Q: The target is Ribosomal silencing factor RsfS, from Mesoaciditogaceae, and a nanobody covers a mostly greasy patch of its surface, where strands and helices lie side by side. Both chains are numbered straight through from their first residue, not by an antibody scheme.
Target sequence: MSTLRKICDEILKEEDPNLVLLKMKGLSYLTDYFVIVTANSNVNMRSIRDRILEILKAANHHVIFYDKGDDHDWMIIDAGEMVIHIFTKQAREFYDIESLWSDTDRLDPKEV
Starting binder sequence: DVQLVESGGGLVQPGGSLRLSCAASGRIDGPTVMGWFRQAPGKEREFVVAIIYEIIIKDAVSLEGRFTISRDNAKNTVYLQINSLRPEDTAVYYCASGTPPPRPDLKKESGYDYWGQGTLVTVSS

Backbone model:
């Protein structure tokens, strides 16, 4: 099972994660995938972040950057080939970042 | 410290186009957001558009589709292409760079730590 699949499976344990997985265009210089998830609180964001970081560590997957601390409404984990975005519901609606991609760029998390 | 230098402003006719540039120098820890704001005479500074990674963050001004942001990571430079210019686009355009965590509201001035001096765009009436 791929590290990306393990991360998606962990996120899907959340009650209402609104998980979206995007395949970035093949000419992306930064990453291959965006993983977008909604957390229900700042505490929940930190929990999701930490669990994802544990999966990456267990897979010996290098983490280029991640947001530390516990006072965020948008956290990022940059793992190179994938970038994970953890939002509160309000921040996700406010930024609406996923509307930049079409439905054809979306992947089924259970098929990675 | 980060220094931001805007360029490309000037006088243009309605319907014309301009490309603004923002060259960044210095070091920013973590993900760098680059944003464009503008301030028309007598108005508050307003958000235009921003970019972080390959994510483009838009609001009312940029949702019309006349404003396009791009980034050249090799040159540490962002660009703002403004098409179909109108007299109401007359403003000083400011480049801004956002901070690492905690990540504040990127559509507001408070989301950015570093600001350029601005470049004036005047659209003749």
């Amino acid at each position: 099972m791929s590290t990306l699949r393990k991360i998606c499976d962990e996120i899907l344990k959340e009650e209402d994660p609104n998980l979206v997985l995007l395949k970035m265009k093949g000419l992306s210089y930064l990453t291959d995938y965006f993983v977008i998830v909604t957390a229900n609180s700042n505490v929940n964001m930190r929990s999701i972040r930490d669990r994802i970081l544990e999966i990456l560590k267990a897979a010996n997957h290098h983490v280029i950057f991640y947001d530390k601390g516990d006072d965020h409404d948008w956290m990022i984990i940059d793992a190179g080939e994938m970038v994970i975005h953890i939002f509160t519901k309000q921040a996700r609606e406010f930024y609406d970042i996923e509307s930049l991609w079409s439905d054809t760029d979306r992947l089924d998390p259970k098929e990675v | 410290d980060v220094q931001l230098v805007e360029s490309g402003g000037g006088l243009v006719q309605p319907g014309g186009s301009l490309r603004l540039s923002c060259a960044a120098s210095g070091r920013i820890d973590g993900p760098t957001v680059m944003g464009w704001f503008r301030q028309a005479p007598g108005k508050e500074r307003e958000f235009v558009v921003a970019i972080i990674y390959e994510i483009i963050i838009k609001d009312a001004v940029s949702l019309e589709g006349r404003f396009t942001i791009s980034r050249d990571n090799a040159k540490n430079t962002v660009y703002l292409q403004i098409n179909s210019l109108r007299p109401e686009d007359t403003a000083v355009y400011y480049c801004a760079s956002g901070t690492p965590p905690p990540r504040p509201d990127l559509k507001k001035e408070s989301g950015y730590d570093y600001w350029g001096q601005g470049t004036l765009v005047t659209v003749s009436s």
What does that patch offer, and what does the binder bring to it?

A: The target offers greasy and aromatic residues, among them F34, F65, W74, I76, Y95 and I97, with two acidic residues, D67 and D78, among them. In the starting binder, CDR2 lays Y53, I55, I56 and I57 over this patch, and Y53 also hydrogen-bonds to D78. From CDR3, R103 forms a salt bridge with D67, while L106 rests on W74 and Y95. P31, in CDR1, touches F65. All of this comes from modelling: the structures and the binding outcomes below are computed, and nobody has measured them here.

Q: Begin in CDR3. Should I expect P102R to boost binding?

A: No, the prediction is essentially no change, so the parent stays as it is. P102 touches the target's H72, and R102 finds no lasting partner. The small contact between the binder's E54 and the target's S28 also goes. Losing so little fits a flat result, which suggests that P102 contributes little here.

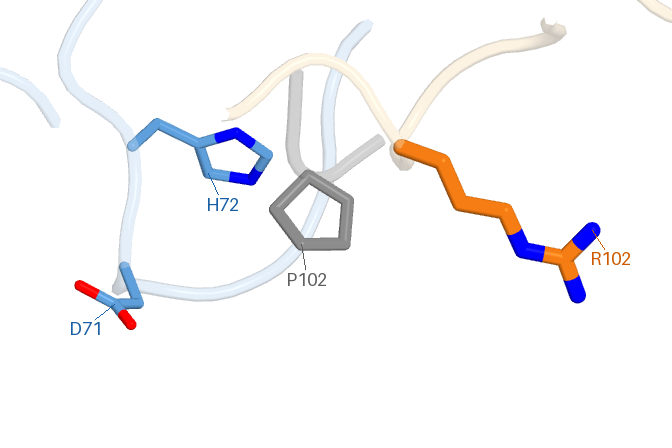
P102R in close-up, with the old side chain in gray, the new one in orange, and the target's D71 and H72 in blue. The close-ups each come from a single predicted structure, whose polar contacts are dashed; the description keeps to bonds found in a majority of the models.

Q: Next, CDR2. If E54P were adopted, would it be worth keeping for binding purposes?

A: No, predicted binding declines sharply, and the parent is kept. E54 lies against the target's M24 and S28 and hydrogen-bonds to S28. The model can't place P54 reliably, so there are no new contacts to compare. Proline has no polar side chain to replace glutamate's, which may be part of the problem.

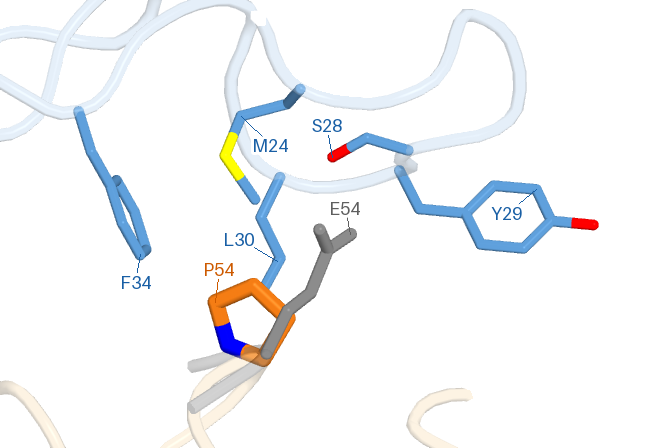
E54P laid onto the earlier design's pose, with the target's M24, S28, Y29, L30 and F34.

Q: Consider Y53E, also in CDR2. Does that candidate bind more tightly or more loosely than the parent?

A: Much more loosely, according to the prediction, so the parent stands. Y53 packs against the target's L30, I76 and D78, and hydrogen-bonds to D78. The position of E53 is too uncertain to read. A likely reason for the drop is charge: glutamate would bring a second negative group close to D78.

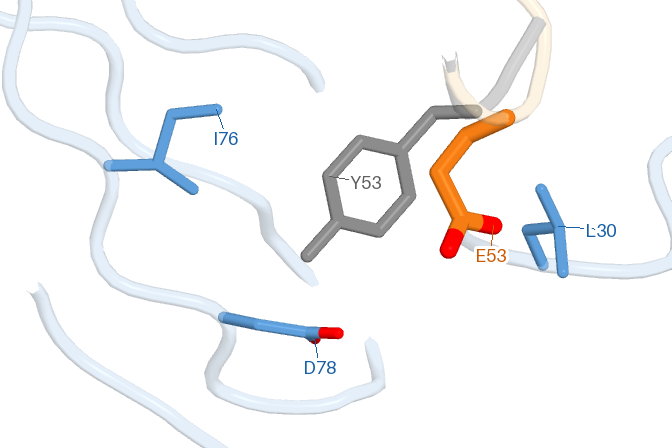
Y53E laid onto the earlier design's pose, with the target's L30, I76 and D78.

Q: Should I expect Y53H, at the same position, to do any better than the parent?

A: No, expect a large decline by the model's reckoning; the parent is unchanged. Histidine is aromatic and can hydrogen-bond, but it is smaller than tyrosine. It may therefore cover less of L30 and I76 on the target. That is only an inference, since the model gives no dependable position for H53.

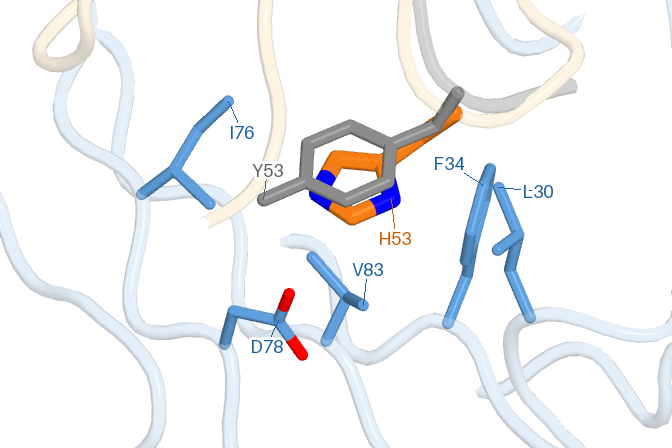
Y53H in close-up, with the target's L30, F34, I76, D78 and V83.

Q: If K58L were adopted, near the end of CDR2, would it be worth keeping?

A: No, binding is predicted to weaken, though not drastically, and K58 remains in the parent. K58 has no steady contact with the target, so no visible interaction is being given up. L58 isn't placed clearly either. The contacts don't explain this result.

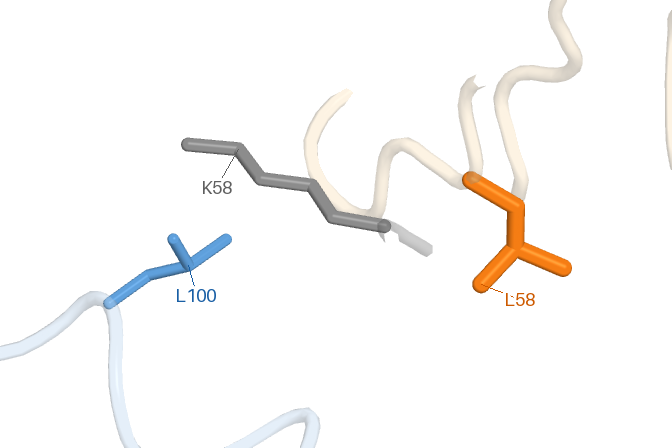
K58L in close-up, with the target's L100.

Q: Back to position 53 with Y53V. Is this candidate a tighter or a looser binder than the parent?

A: Far looser, the model predicts, so Y53 stays. Valine is greasy, which might seem to suit L30 and I76 on the target, but it is much smaller than tyrosine and can't hydrogen-bond to D78. Those losses probably matter, although V53 itself has no trustworthy modelled position.

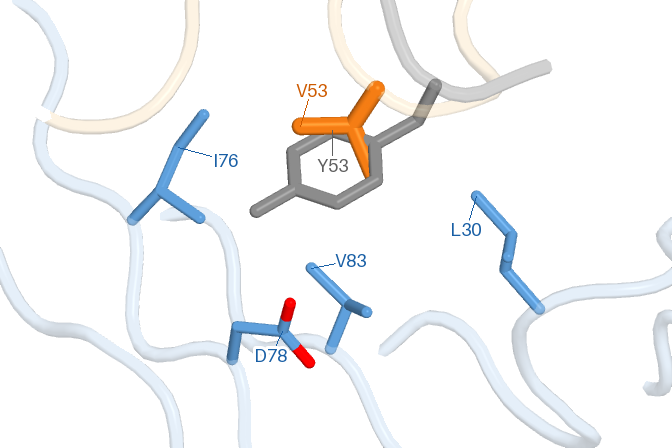
Y53V in close-up, with the target's L30, I76, D78 and V83.

Q: Should I expect a boost from L106S, in CDR3?

A: No, a decline is predicted, a clear one but not among the largest, and the parent keeps L106. This leucine packs on the target's W74 and Y95, and its backbone also hydrogen-bonds to Y95. Serine is smaller and polar, so it probably covers those two aromatic residues less well. Its exact placement is unclear.

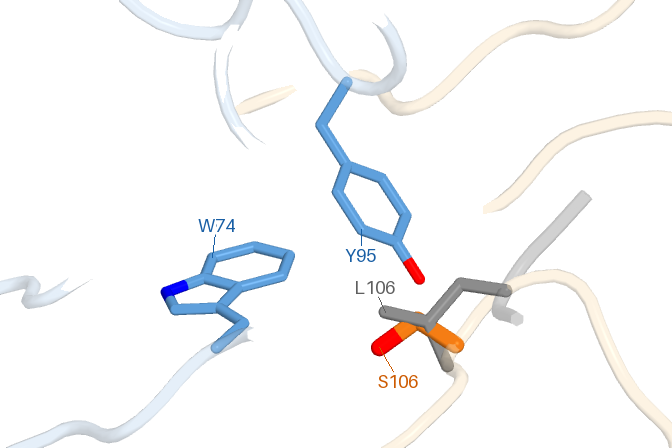
L106S in close-up, with the target's W74 and Y95.

Q: Now CDR1. If P31R were adopted, would it be worth keeping for binding purposes?

A: Yes, predicted binding improves, and the P31R candidate becomes the new parent. P31 only packs on the target's F65. R31 instead forms a salt bridge with D78, hydrogen-bonds to the backbone of L30, and packs on both. I55 also gains contact with W74. In exchange, E54 loses its contacts with S28, and P102 its contact with H72. Pairing a positive side chain with the acidic D78 is a plausible source of the gain.

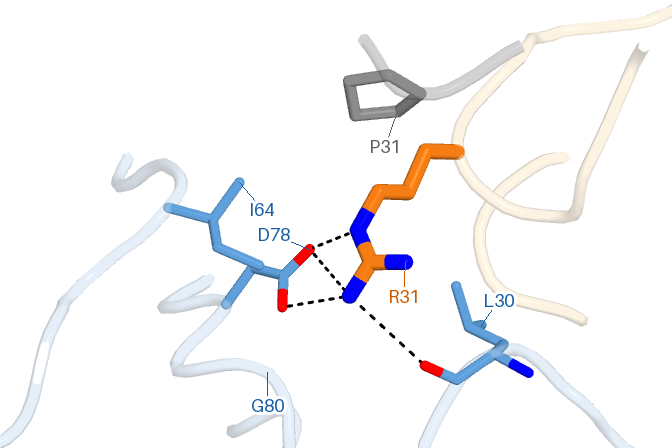
P31R with the old binder laid onto the new pose, and the target's L30, I64, D78 and G80.

Q: With R31 in place, try P102R again. Does it bind more tightly or more loosely than this new parent?

A: Neither; it is predicted to bind about as well, so the parent carries on without it. In this parent P102 has no steady contact with the target, and R102 doesn't gain one. E54 does recover its packing on S28, but that brings no visible benefit. Position 102 again looks tolerant.

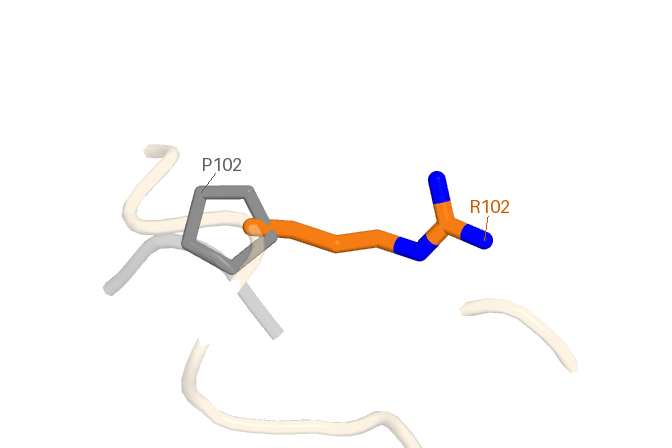
P102R in close-up on the R31 parent, where no target residue is close enough to be drawn.

Q: Should I expect P100Y, slightly earlier in CDR3, to help?

A: No, the model expects weaker binding, and P100 is retained. P100 makes no steady contact with the target in this parent, so no lost interaction accounts for the decline. Tyrosine is much bulkier and might crowd the loop, but Y100 is not placed well enough to tell.

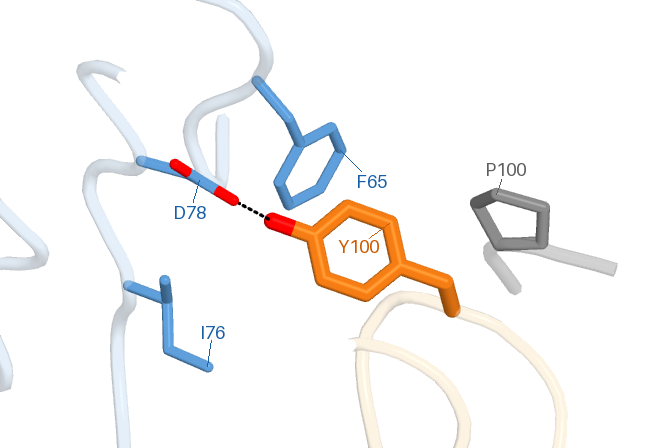
P100Y in close-up, with the target's F65, I76 and D78.

Q: What about Y53F, which removes only tyrosine's hydroxyl group? Would it be worth keeping?

A: No, binding is predicted to decline, and Y53 stays in the parent. F53 still packs on the target's I76, D78 and V83, but the hydrogen bond to D78 is gone, and so is the contact with L30. The pose also shifts, and R31 no longer packs on L30. The missing hydrogen bond is a likely contributor, since the aromatic ring is kept.

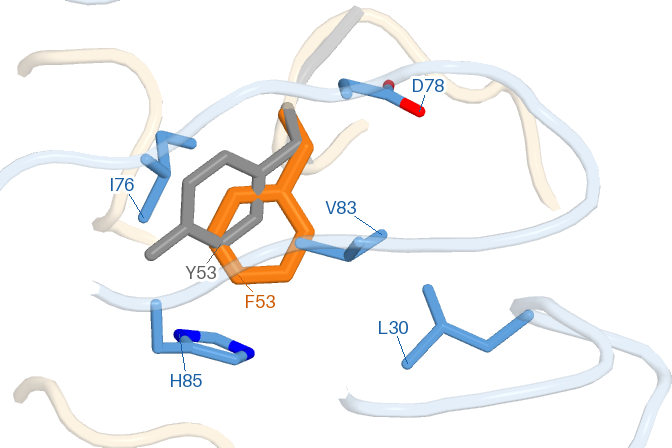
Y53F with the old binder laid onto the new pose, and the target's L30, I76, D78, V83 and H85.

Q: Turn to I56D, in the middle of CDR2. Is it tighter or looser than the parent?

A: Much looser, by prediction, so I56 is kept. I56 makes only slight contact with the target's Y95 and L100. Aspartate puts a negative charge where a greasy side chain sat, which probably suits that neighborhood poorly. The model gives no firm position for D56, and the light contacts alone don't account for so large a drop.

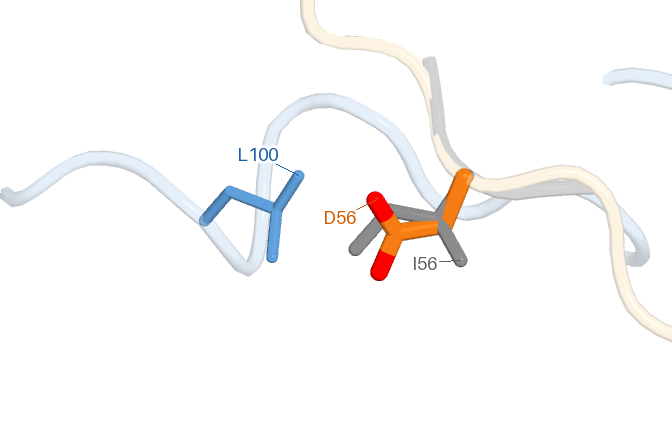
I56D laid onto the earlier design's pose, with the target's L100.

Q: Should I expect P101K, in CDR3, to boost binding?

A: Yes, a large gain is predicted, and the candidate carrying P31R+P101K becomes the parent. P101 has no steady contact with the target, and K101 merely grazes F65. More changes elsewhere: R31 now packs on I64, I52 on I76, and the side chain of N73 hydrogen-bonds to the backbone of S28, while I57 loses W74. The lysine's own contact is too slight to explain the gain, and the cause remains open.

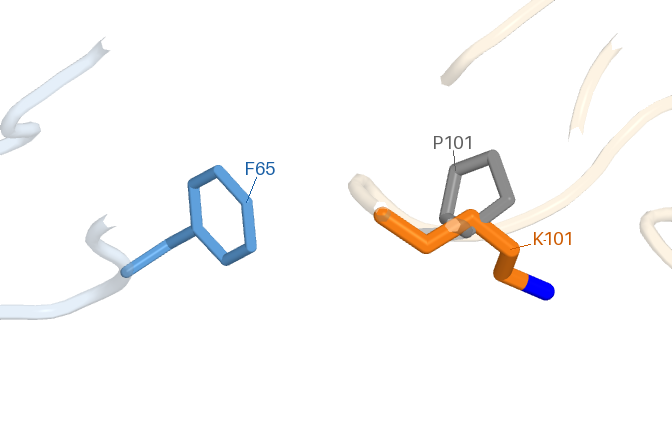
P101K in close-up, with the target's F65.

Q: On this parent, if Y53W were adopted, would the larger aromatic be worth keeping?

A: No, predicted binding falls steeply, and Y53 remains. Here Y53 packs on the target's F65, I76, D78 and V83, and hydrogen-bonds to D78. Tryptophan is aromatic too, but bulkier, so it may not fit the space tyrosine occupies. No dependable position emerges for W53.

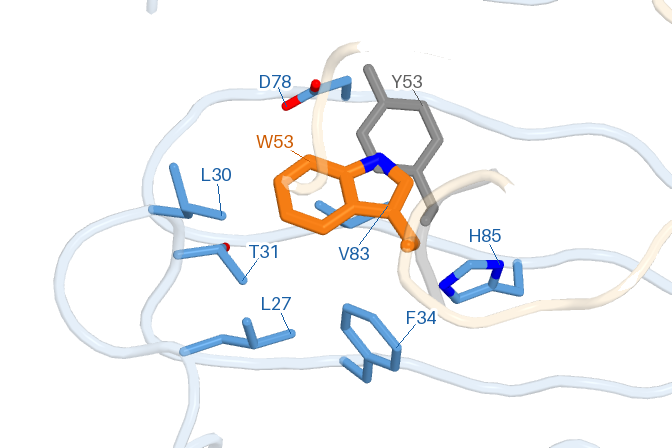
Y53W in close-up, with the target's L27, L30, T31, F34, D78, V83 and H85.

Q: Does the R31I candidate bind more tightly or more loosely than the parent?

A: Far more loosely, the model predicts, so R31 stays. R31 has its salt bridge with D78, hydrogen bonds to the backbone of L30 and G80, and packing on L30 and I64. I31 packs on F65 and I76 instead. The pose shifts: I55 gains F34 but loses Y95, and N73 loses its hydrogen bond to S28. An uncharged side chain can't replace the salt bridge, which probably weighs heavily.

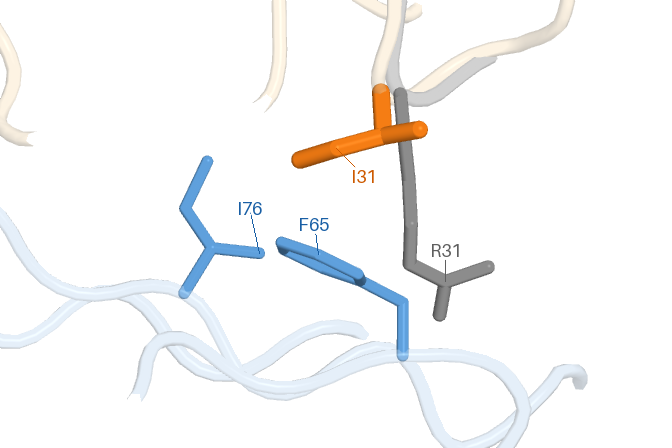
R31I with the old binder laid onto the new pose, and the target's F65 and I76.

Q: Should I expect R103L, in CDR3, to improve on the parent?

A: No, expect a large predicted decline; R103 is kept. R103 forms a salt bridge with the target's D67, hydrogen-bonds to the backbone of W74, and packs on W74 and I76. L103 keeps only the packing on W74. I52 also loses W74 and I76, while E54 trades F34 for W101. Leucine has no charge to pair with D67, a likely reason for the fall.

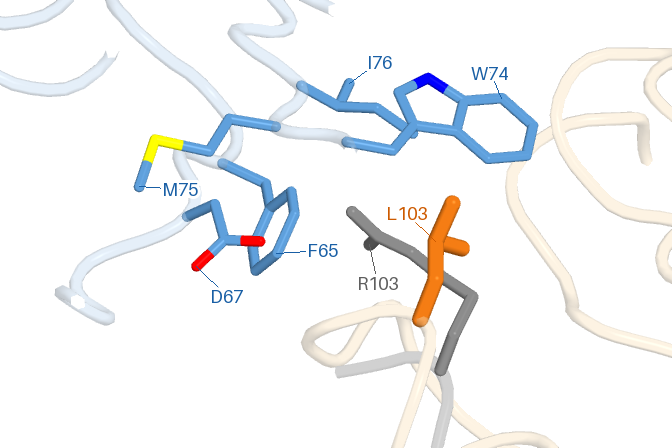
R103L in close-up, with the target's F65, D67, W74, M75 and I76.

Q: If Y53L were adopted, would it be worth keeping?

A: No, predicted binding drops by a wide margin, and the parent is unchanged. The binder settles into a different pose, with L53 on the target's F34, W74 and I97 in place of F65, I76, D78 and V83. Leucine finds greasy neighbors, but it has neither an aromatic ring nor a group to hydrogen-bond with D78, which probably counts against it.

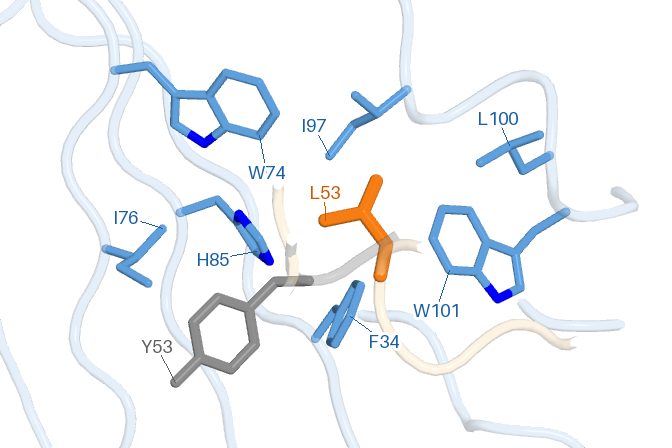
Y53L in close-up, with the target's F34, W74, I76, H85, I97, L100 and W101.

Q: Is the K101V candidate tighter or looser than the parent?

A: Much looser, according to the model, so K101 stays. V101 actually packs on the target's F65 more firmly than K101 does. Meanwhile R31 loses its hydrogen bond to the backbone of G80, and I52 loses W74 and I76. Those losses may contribute, but why this position favors lysine isn't clear from the contacts.

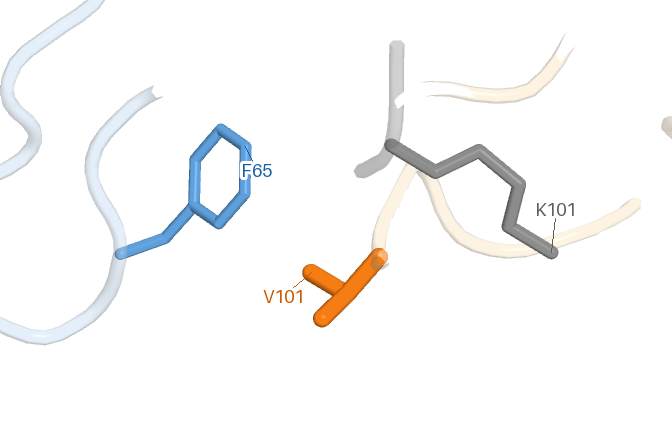
K101V in close-up, with the target's F65.

Q: And R31N, which keeps a polar side chain in CDR1: should I expect it to help?

A: No, a large decline is predicted, and R31 is retained. N31 packs on the target's F65 but loses the salt bridge with D78 and the hydrogen bonds to the backbone of L30 and G80. The pose shifts, and the contacts of I55 with Y95 and N73 with S28 are lost. Asparagine is polar but uncharged, so polarity alone seems not to be enough here.

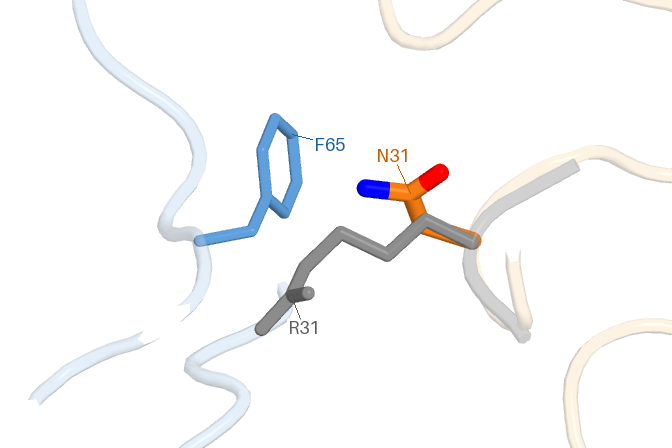
R31N with the old binder laid onto the new pose, and the target's F65.

Q: Which design is the best overall, then?

A: The parent carrying P31R+P101K, which is predicted to bind far better than the starting binder.
Final binder sequence: DVQLVESGGGLVQPGGSLRLSCAASGRIDGRTVMGWFRQAPGKEREFVVAIIYEIIIKDAVSLEGRFTISRDNAKNTVYLQINSLRPEDTAVYYCASGTPKPRPDLKKESGYDYWGQGTLVTVSS

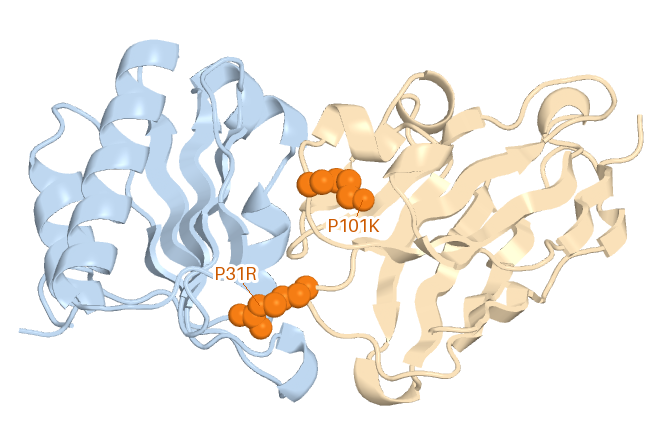
The whole final complex, with the target in pale blue, the binder in pale orange, and the side chains that differ from the start as orange spheres.

Q: What does this target want from a binder?

A: The predictions favor a greasy center flanked by well-placed positive charge. At position 53 they favor tyrosine: its ring packs among F65, I76 and V83 while it hydrogen-bonds to D78. Every replacement tried there scores worse, whether acidic, smaller, larger or merely lacking the hydroxyl, and phenylalanine loses less than the others.

At positions 31 and 103 they favor arginine, to pair with D78 and D67. Greasy replacements fail at both, and asparagine also fails at 31. Around these, I52 and I55 supply greasy packing on W74 and its neighbors, though neither was varied. Aspartate at 56 is best avoided. So is serine at 106, though that was tried only in the starting binder, and L106 has no listed contact in the final one.

Some preferences are firmer than their explanations. Lysine at 101 is favored over both proline and valine, yet it hardly touches the target. Proline at 54, tyrosine at 100 and leucine at 58 are each disfavored on the strength of a single substitution. Position 102 accepts arginine without gain, so it seems a poor place to look for more binding. All of this is what the model favors, and whether any of these designs really binds is unknown.